Interviewer: We start with an 88-residue minibinder against a Streptomyces lipid/polyisoprenoid-binding YceI-like domain-containing protein.

The target is: MTTVTLPTVPPPPESHTGTRRLPLPGDYPVAPGRSLVELTCWYGPLPTLRRRIALTGASLTVPDSSEHPLFRFEFDDPRLSARLTSERVEPLTGGRRLMLTGDLDIDGTAFPVLLRLRVVEHADDRLLVVGTARLPYRPLRRATGFRAGRPATRLRLLVAAEFA

The starting binder is: GLEELKFIGKIELRVVLKYYKLIKKQYKKVKKKSGKTKKFKKNKKKFKGKMKDFKKEVKKIPLEEMDEVYDDLLEKLDMIYEFLMNMQ

Modelled complex:
Amino acid sequence: MTTVTLPTVPPPPESHTGTRRLPLPGDYPVAPGRSLVELTCWYGPLPTLRRRIALTGASLTVPDSSEHPLFRFEFDDPRLSARLTSERVEPLTGGRRLMLTGDLDIDGTAFPVLLRLRVVEHADDRLLVVGTARLPYRPLRRATGFRAGRPATRLRLLVAAEFA
Amino acid sequence: GLEELKFIGKIELRVVLKYYKLIKKQYKKVKKKSGKTKKFKKNKKKFKGKMKDFKKEVKKIPLEEMDEVYDDLLEKLDMIYEFLMNMQ
Repeated sequence: MTTVTLPTVPPPPESHTGTRRLPLPGDYPVAPGRSLVELTCWYGPLPTLRRRIALTGASLTVPDSSEHPLFRFEFDDPRLSARLTSERVEPLTGGRRLMLTGDLDIDGTAFPVLLRLRVVEHADDRLLVVGTARLPYRPLRRATGFRAGRPATRLRLLVAAEFA
Repeated sequence: GLEELKFIGKIELRVVLKYYKLIKKQYKKVKKKSGKTKKFKKNKKKFKGKMKDFKKEVKKIPLEEMDEVYDDLLEKLDMIYEFLMNMQ
């Protein structure tokens, strides 16, 4: 095979932006007790809420192809019943940071989200990530009905999860 | 490096513009529901000015500086949205 390279085009640059820090192709759920989600809200510079919320399910699908990995997070908590689904996962140099864009679906209404992930640990069959998503509060509230119960203008979801 | 900061900023800009578009869609809903009211007519020009000023500000931000101001942009979008909802 190496003697003739009919397609001389290299793989997409994304696959060569540095060391890949994803597990092998497959499906990787998060086991109970292997995740943490924290909600923080601010009104301007003032923090007004900090609360743990429940993550009832999560999974990572790593495709065999150049398609984006698919992260799914499901929240079922009195303050946030929602599903976050990735559309694009874009690694930064070195592969230790991933920029995940997609949708946060609350009660059937999709709202755009950017989740910044850091790869804490990876292996062929396991991935541990920590990350944050920041959202403008009132557009989210009006679009989805989410209520923080405190004055707020923006919010942050801190997520930690081990996919295995 | 500078190229990585620009890459991050490009992604952040894409998301900011998605939020901007959502506010524009909401404006159409508010106009349909309340467009004939005195309150809406009185504030329409100021709202459109706020949207124009925001887009102009965002376009002036160098991509490598976007990450530093991202949270401020979200705050501004929240404030514009609140103004819109108070027009109905």

How does it sit?

Designer: Binder helix 1 lies across the target's strands and a neighbouring loop, meeting L92, M99, F111, P112 and L114. Helix 3 faces the target's arginines R116, R134, R138 and R142. Every residue we name from 87 upward is the target's, and lower numbers are the binder's. All structures and binding effects here are computed predictions, not measurements.

Interviewer: In the first round, could E4F/E75L give the binder a tighter hold?

Designer: No, the predicted hold is far looser. Binder E4 on helix 1 had a salt bridge to R97, and E75 on helix 3 a hydrogen bond to T153. Hydrophobic side chains can make neither, which may be why the variant has no reliable placement.

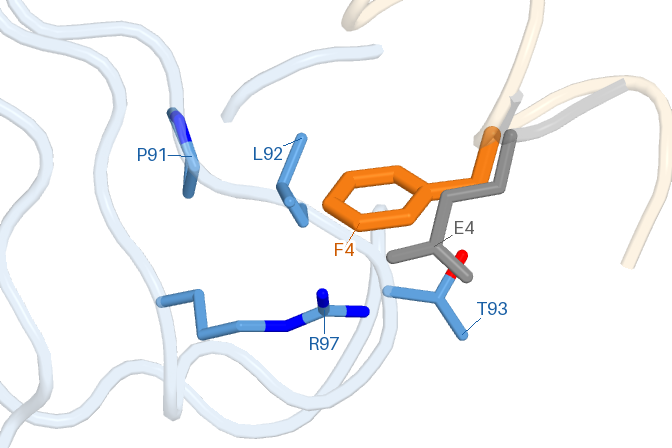
E4F overlaid on the earlier pose near target L92, T93 and R97, with the old side chain gray, the new one orange and target residues blue. Here and below, any dashes link polar atoms that lie close in one sampled model; the text counts only contacts that most of the models share.

Interviewer: Choose one label for F7E/E12F/M85E: beneficial, detrimental or neutral.

Designer: Beneficial, by a large predicted margin. Binder position 7 gives up its packing against E90 and L92. Position 12 trades a salt bridge with R116 for packing against M99, L114 and R116, while 85 stays against R142, now with a complementary charge. No single swap can take the credit, and all three carry forward.

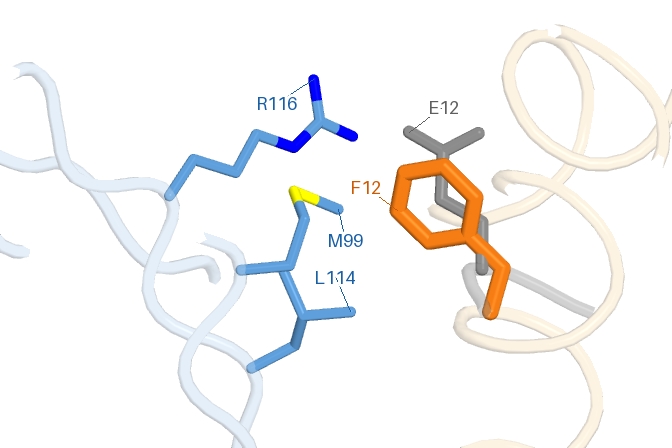
E12F with target M99, L114 and R116.

Interviewer: Does adding I61T/L74M do anything to binding at all?

Designer: Yes, it greatly strengthens predicted binding, so both swaps stay. Binder position 61 is in a loop and makes no lasting target contact either way. On helix 3, methionine 74 rests against R134 as leucine did, and E75 now touches R154. These contacts don't explain so large a gain.

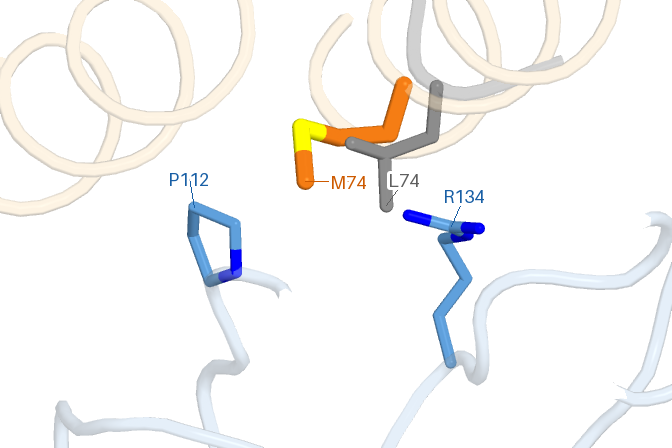
L74M with target P112 and R134.

Interviewer: How does L22P/E82N alter the way the binder recognises the target?

Designer: Predicted recognition worsens sharply against the best design so far. Binder L22 lay against T109 and F111, and E82 paired with R138 and R141. The variant has no dependable pose. Proline may disrupt helix 1, and asparagine lacks the charge for those salt bridges.

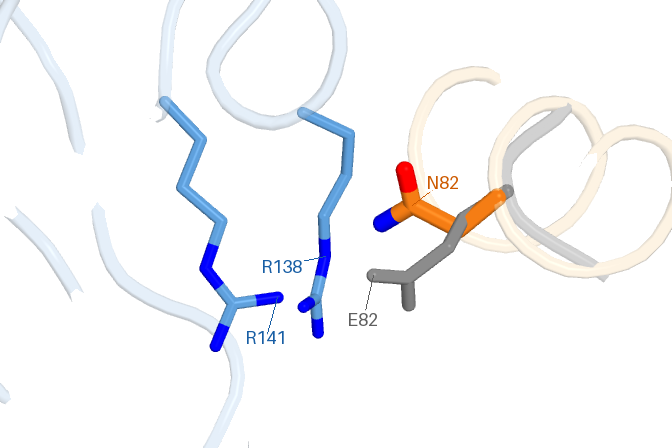
E82N overlaid on the earlier pose beside target R138 and R141.

Interviewer: Could Y19N/D67F/E75R tighten the hold?

Designer: No, the modelled hold is much looser, and no convincing pose emerges. The swaps remove the binder's ring against F111 and P112, remove an acid paired with R116, and put a positive charge where E75 touched R154. Lost packing and charge repulsion are both plausible causes.

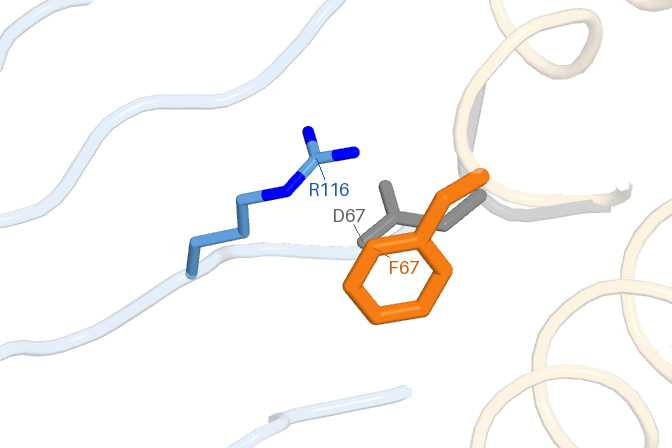
D67F overlaid on the earlier pose beside target R116.

Interviewer: Is D72Q beneficial, detrimental or neutral?

Designer: Neutral, in the prediction. Binder D72 on helix 3 only grazes R154, and glutamine finds no steady partner, so there seems little to lose or gain. The aspartate stays.

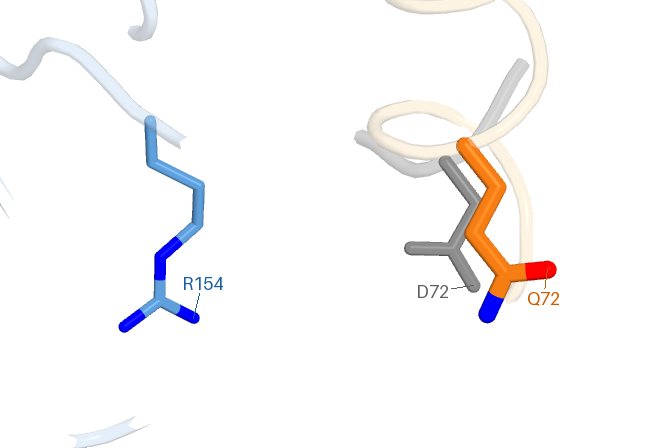
D72Q with target R154.

Interviewer: Does F12E, restoring the starting residue, do anything to binding?

Designer: Yes, it strengthens predicted binding and is kept. The binder loses the ring's packing against M99, L114 and R116 but regains the R116 salt bridge, so charge pairing appears to suit this spot better. That hints that the second round's gain came from F7E, M85E or both, though the background has since changed.

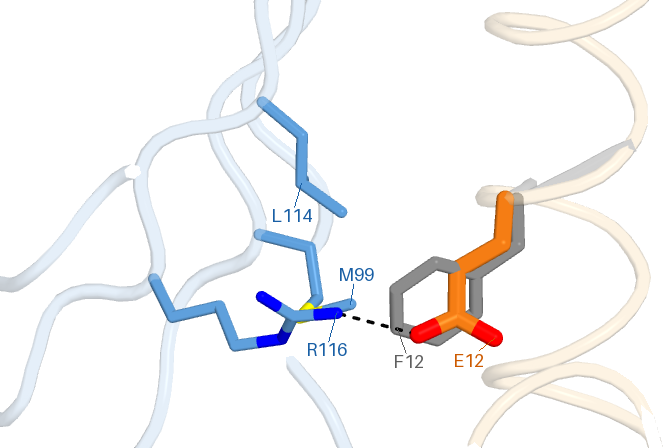
F12E with target M99, L114 and R116.

Interviewer: How does E82D alter recognition?

Designer: Predicted recognition is essentially unchanged. The shorter acid on helix 3 keeps the salt bridge to R138 and exchanges R141 for R142, adding a backbone hydrogen bond there. This arginine cluster seems to accommodate either length. The best design so far retains E82.

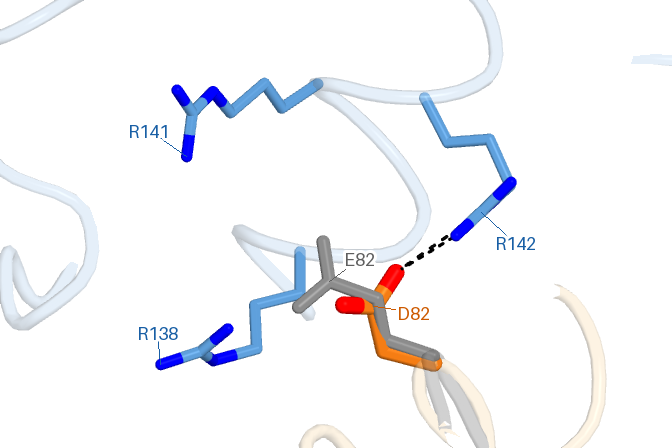
E82D with target R138, R141 and R142.

Interviewer: Could D67Y/Y70F/E82D give a tighter hold?

Designer: No, the computed hold stays similar, and none of these is kept. On helix 3, position 67 loses its salt bridge to R116, and 70, without its hydroxyl, keeps L114 but leaves R134. D82 behaves as before. The bridge from 67 looks dispensable, perhaps because binder E12 also pairs with R116.

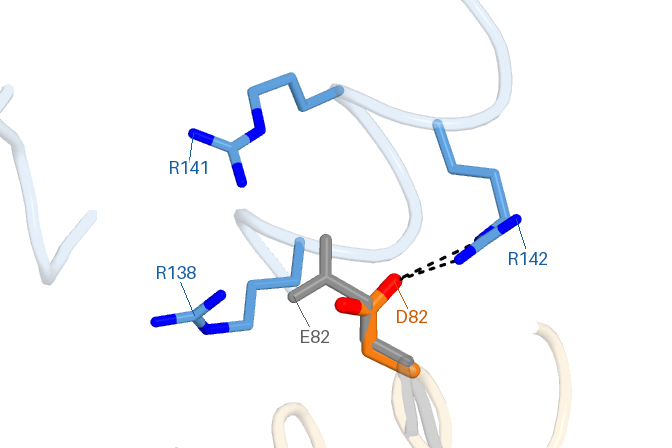
E82D, within D67Y/Y70F/E82D, with target R138, R141 and R142.

Interviewer: Which label fits Y19E?

Designer: Detrimental, with a large predicted loss. Binder Y19 on helix 1 nestles against F111 and P112, and with glutamate there the binder cannot be placed reliably. This lone swap shows that the position matters, probably because a charged group is a poor substitute for a ring on a nonpolar patch.

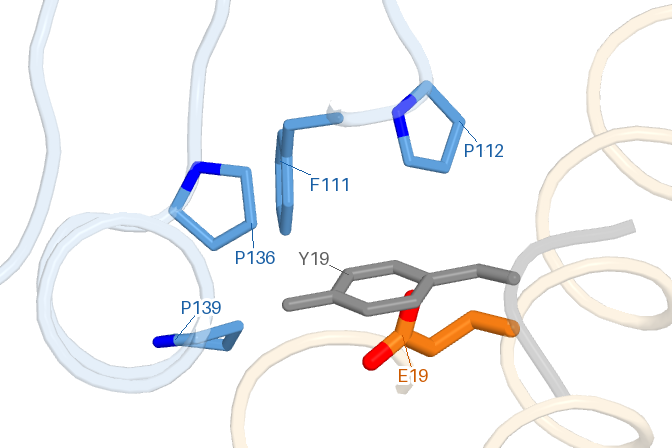
Y19E with target F111, P112, P136 and P139.

Interviewer: Does E4D/D78L/E85W affect binding at all?

Designer: Yes, it greatly weakens predicted binding. Binder position 4 trades its R97 salt bridge for a hydrogen bond to T93. D78 paired with R134 and touched P136, R138 and P139, whereas leucine keeps only P136. Tryptophan at 85 loses R142. Giving up several arginine contacts probably hurts, but their shares can't be separated.

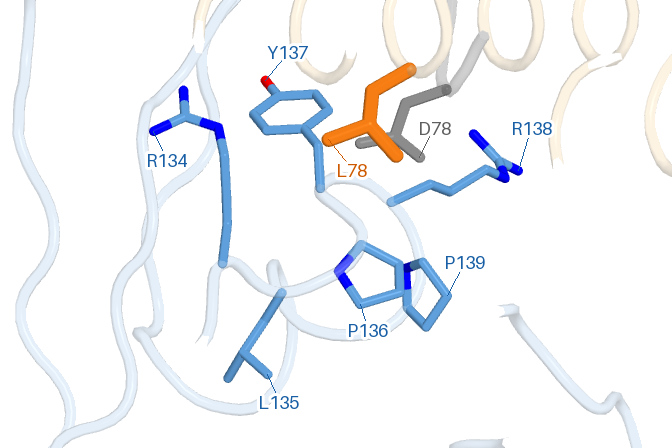
D78L with target R134, P136, R138 and P139.

Interviewer: What does I8L/D67Q do to recognition?

Designer: It is predicted to stay about the same, so neither swap carries forward. On helix 1, leucine 8 keeps L92 and also reaches M99. Glutamine 67 drops the R116 salt bridge, again with no evident cost, although the two effects could offset each other.

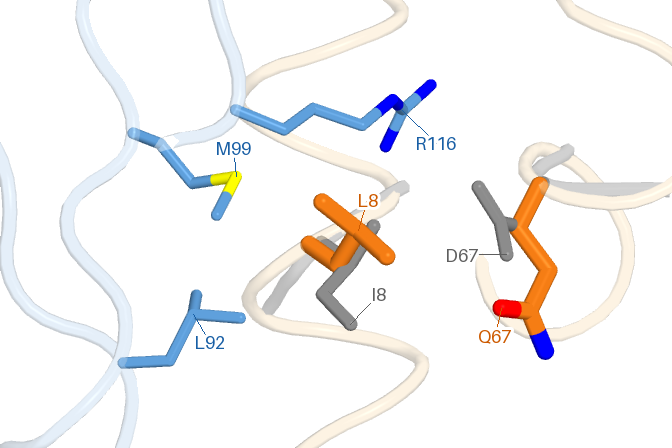
I8L/D67Q with target L92, M99 and R116.

Interviewer: Could R14W/L22Y make the hold tighter?

Designer: No, the expected hold is looser. On helix 1, tryptophan 14 removes a positive charge beside R88 and lies against E87, R88 and T101, but forfeits the salt bridge to E90. Tyrosine 22 keeps F111, adds A110 and P112, and hydrogen-bonds to D103. The lost bridge or the extra bulk may outweigh the new contacts.

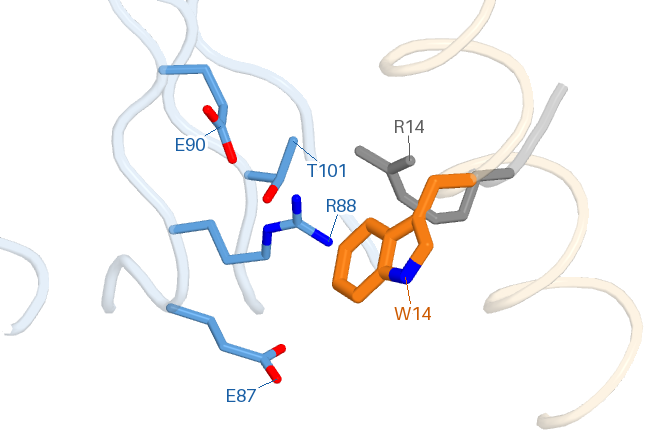
R14W with target E87, R88, E90 and T101.

Interviewer: How would you label I11T/Y19L?

Designer: Detrimental, and heavily so in the prediction. Binder I11 rested against E90 and M99, while threonine hydrogen-bonds to E90 and touches M99 and L114. Leucine 19 still meets F111 and P112 and adds P136, but the binder's E12 loses its bridge to R116. Helix 1 may sit less favorably, through either swap or both.

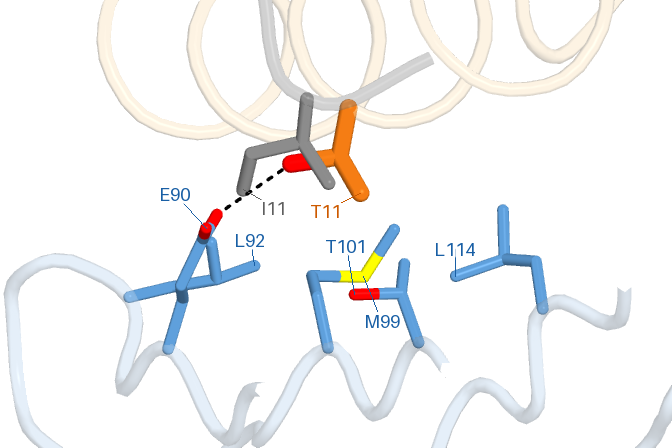
I11T with target E90, M99 and L114.

Interviewer: Does V15F/E82Y do anything to binding?

Designer: Yes, modelled binding is far weaker. Binder V15 fitted against T101 and P112. Phenylalanine meets P112, V113 and L114 instead, and binder Y19 and L22 both lose F111, as though the larger ring displaces them. Tyrosine 82 touches R138 and R142 but makes no salt bridges, which may also contribute.

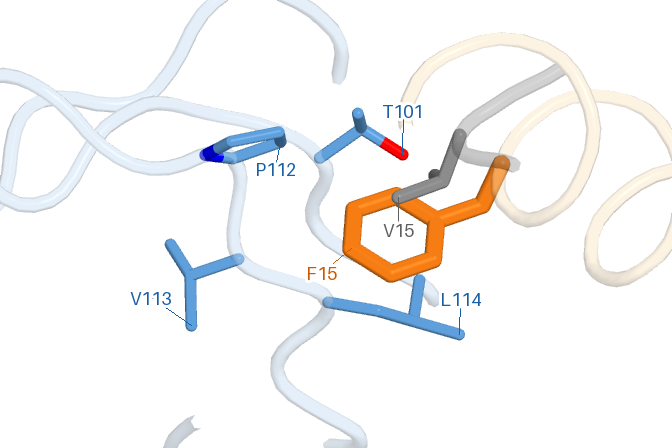
V15F with target T101, P112, V113 and L114.

Interviewer: How does I8E/M74L/E85M alter recognition?

Designer: Predicted recognition worsens. Binder position 8 leaves L92 for M99 and salt bridges to R97 and R116, while further along helix 1, V15 loses T101 and P112, and K18 its bridge to E87. Leucine 74 adds L135 and P136 to its R134 contact, and methionine 85 stays against R142 without a charge. Both undo swaps from successful rounds, so I8E can't be blamed alone.

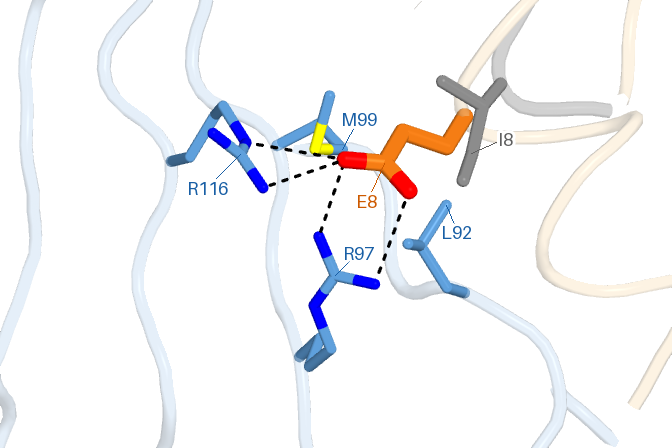
I8E with target L92, R97, M99 and R116.

Interviewer: Which design comes out best overall?

Designer: The starting binder with F7E/I61T/L74M/M85E, with position 12 back at glutamate. It is predicted to bind far better than the start, and its interface is modelled with confidence.

Its sequence is: GLEELKEIGKIELRVVLKYYKLIKKQYKKVKKKSGKTKKFKKNKKKFKGKMKDFKKEVKKTPLEEMDEVYDDLMEKLDMIYEFLENMQ

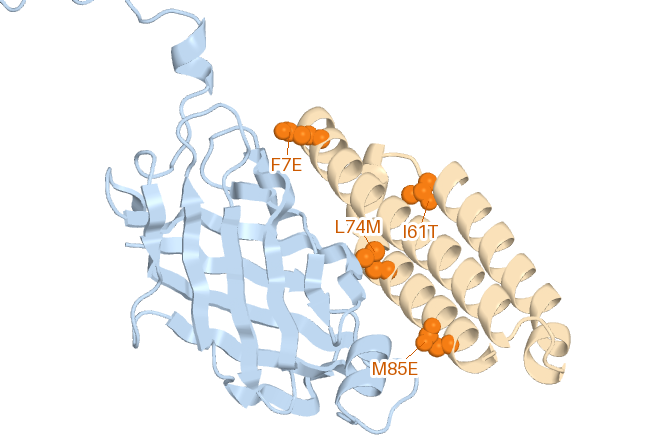
The whole final complex, with the target pale blue, the binder pale orange and side chains that differ from the start as orange spheres.

Interviewer: So what does this target want from a binder?

Designer: The predictions favor a nonpolar stripe on helix 1 with charged partners along its edges. Binder I8, I11, V15, Y19 and L22 cover the target from L92 and M99 to F111 and P112. Beside them, E4 pairs with R97, E12 with R116, R14 with E90, and K18 with E87 and D103. The cleanest evidence is for tyrosine over glutamate at 19 and glutamate over phenylalanine at 12.

On helix 3, they favor acids facing the target's arginines: D78, E85, and either glutamate or aspartate at 82. The acids at 67 and 72 appear optional. E7, T61, M74 and E85 belong to the best design, but each arrived with other swaps.

The predictions argue against replacing Y19 and, less certainly because the swaps were combined, against proline in helix 1, bulky rings at 14 or 15, and removing the acids at 4, 78 or 82. Extra contacts are a poor guide when they come at the expense of the existing packing and charge pairs.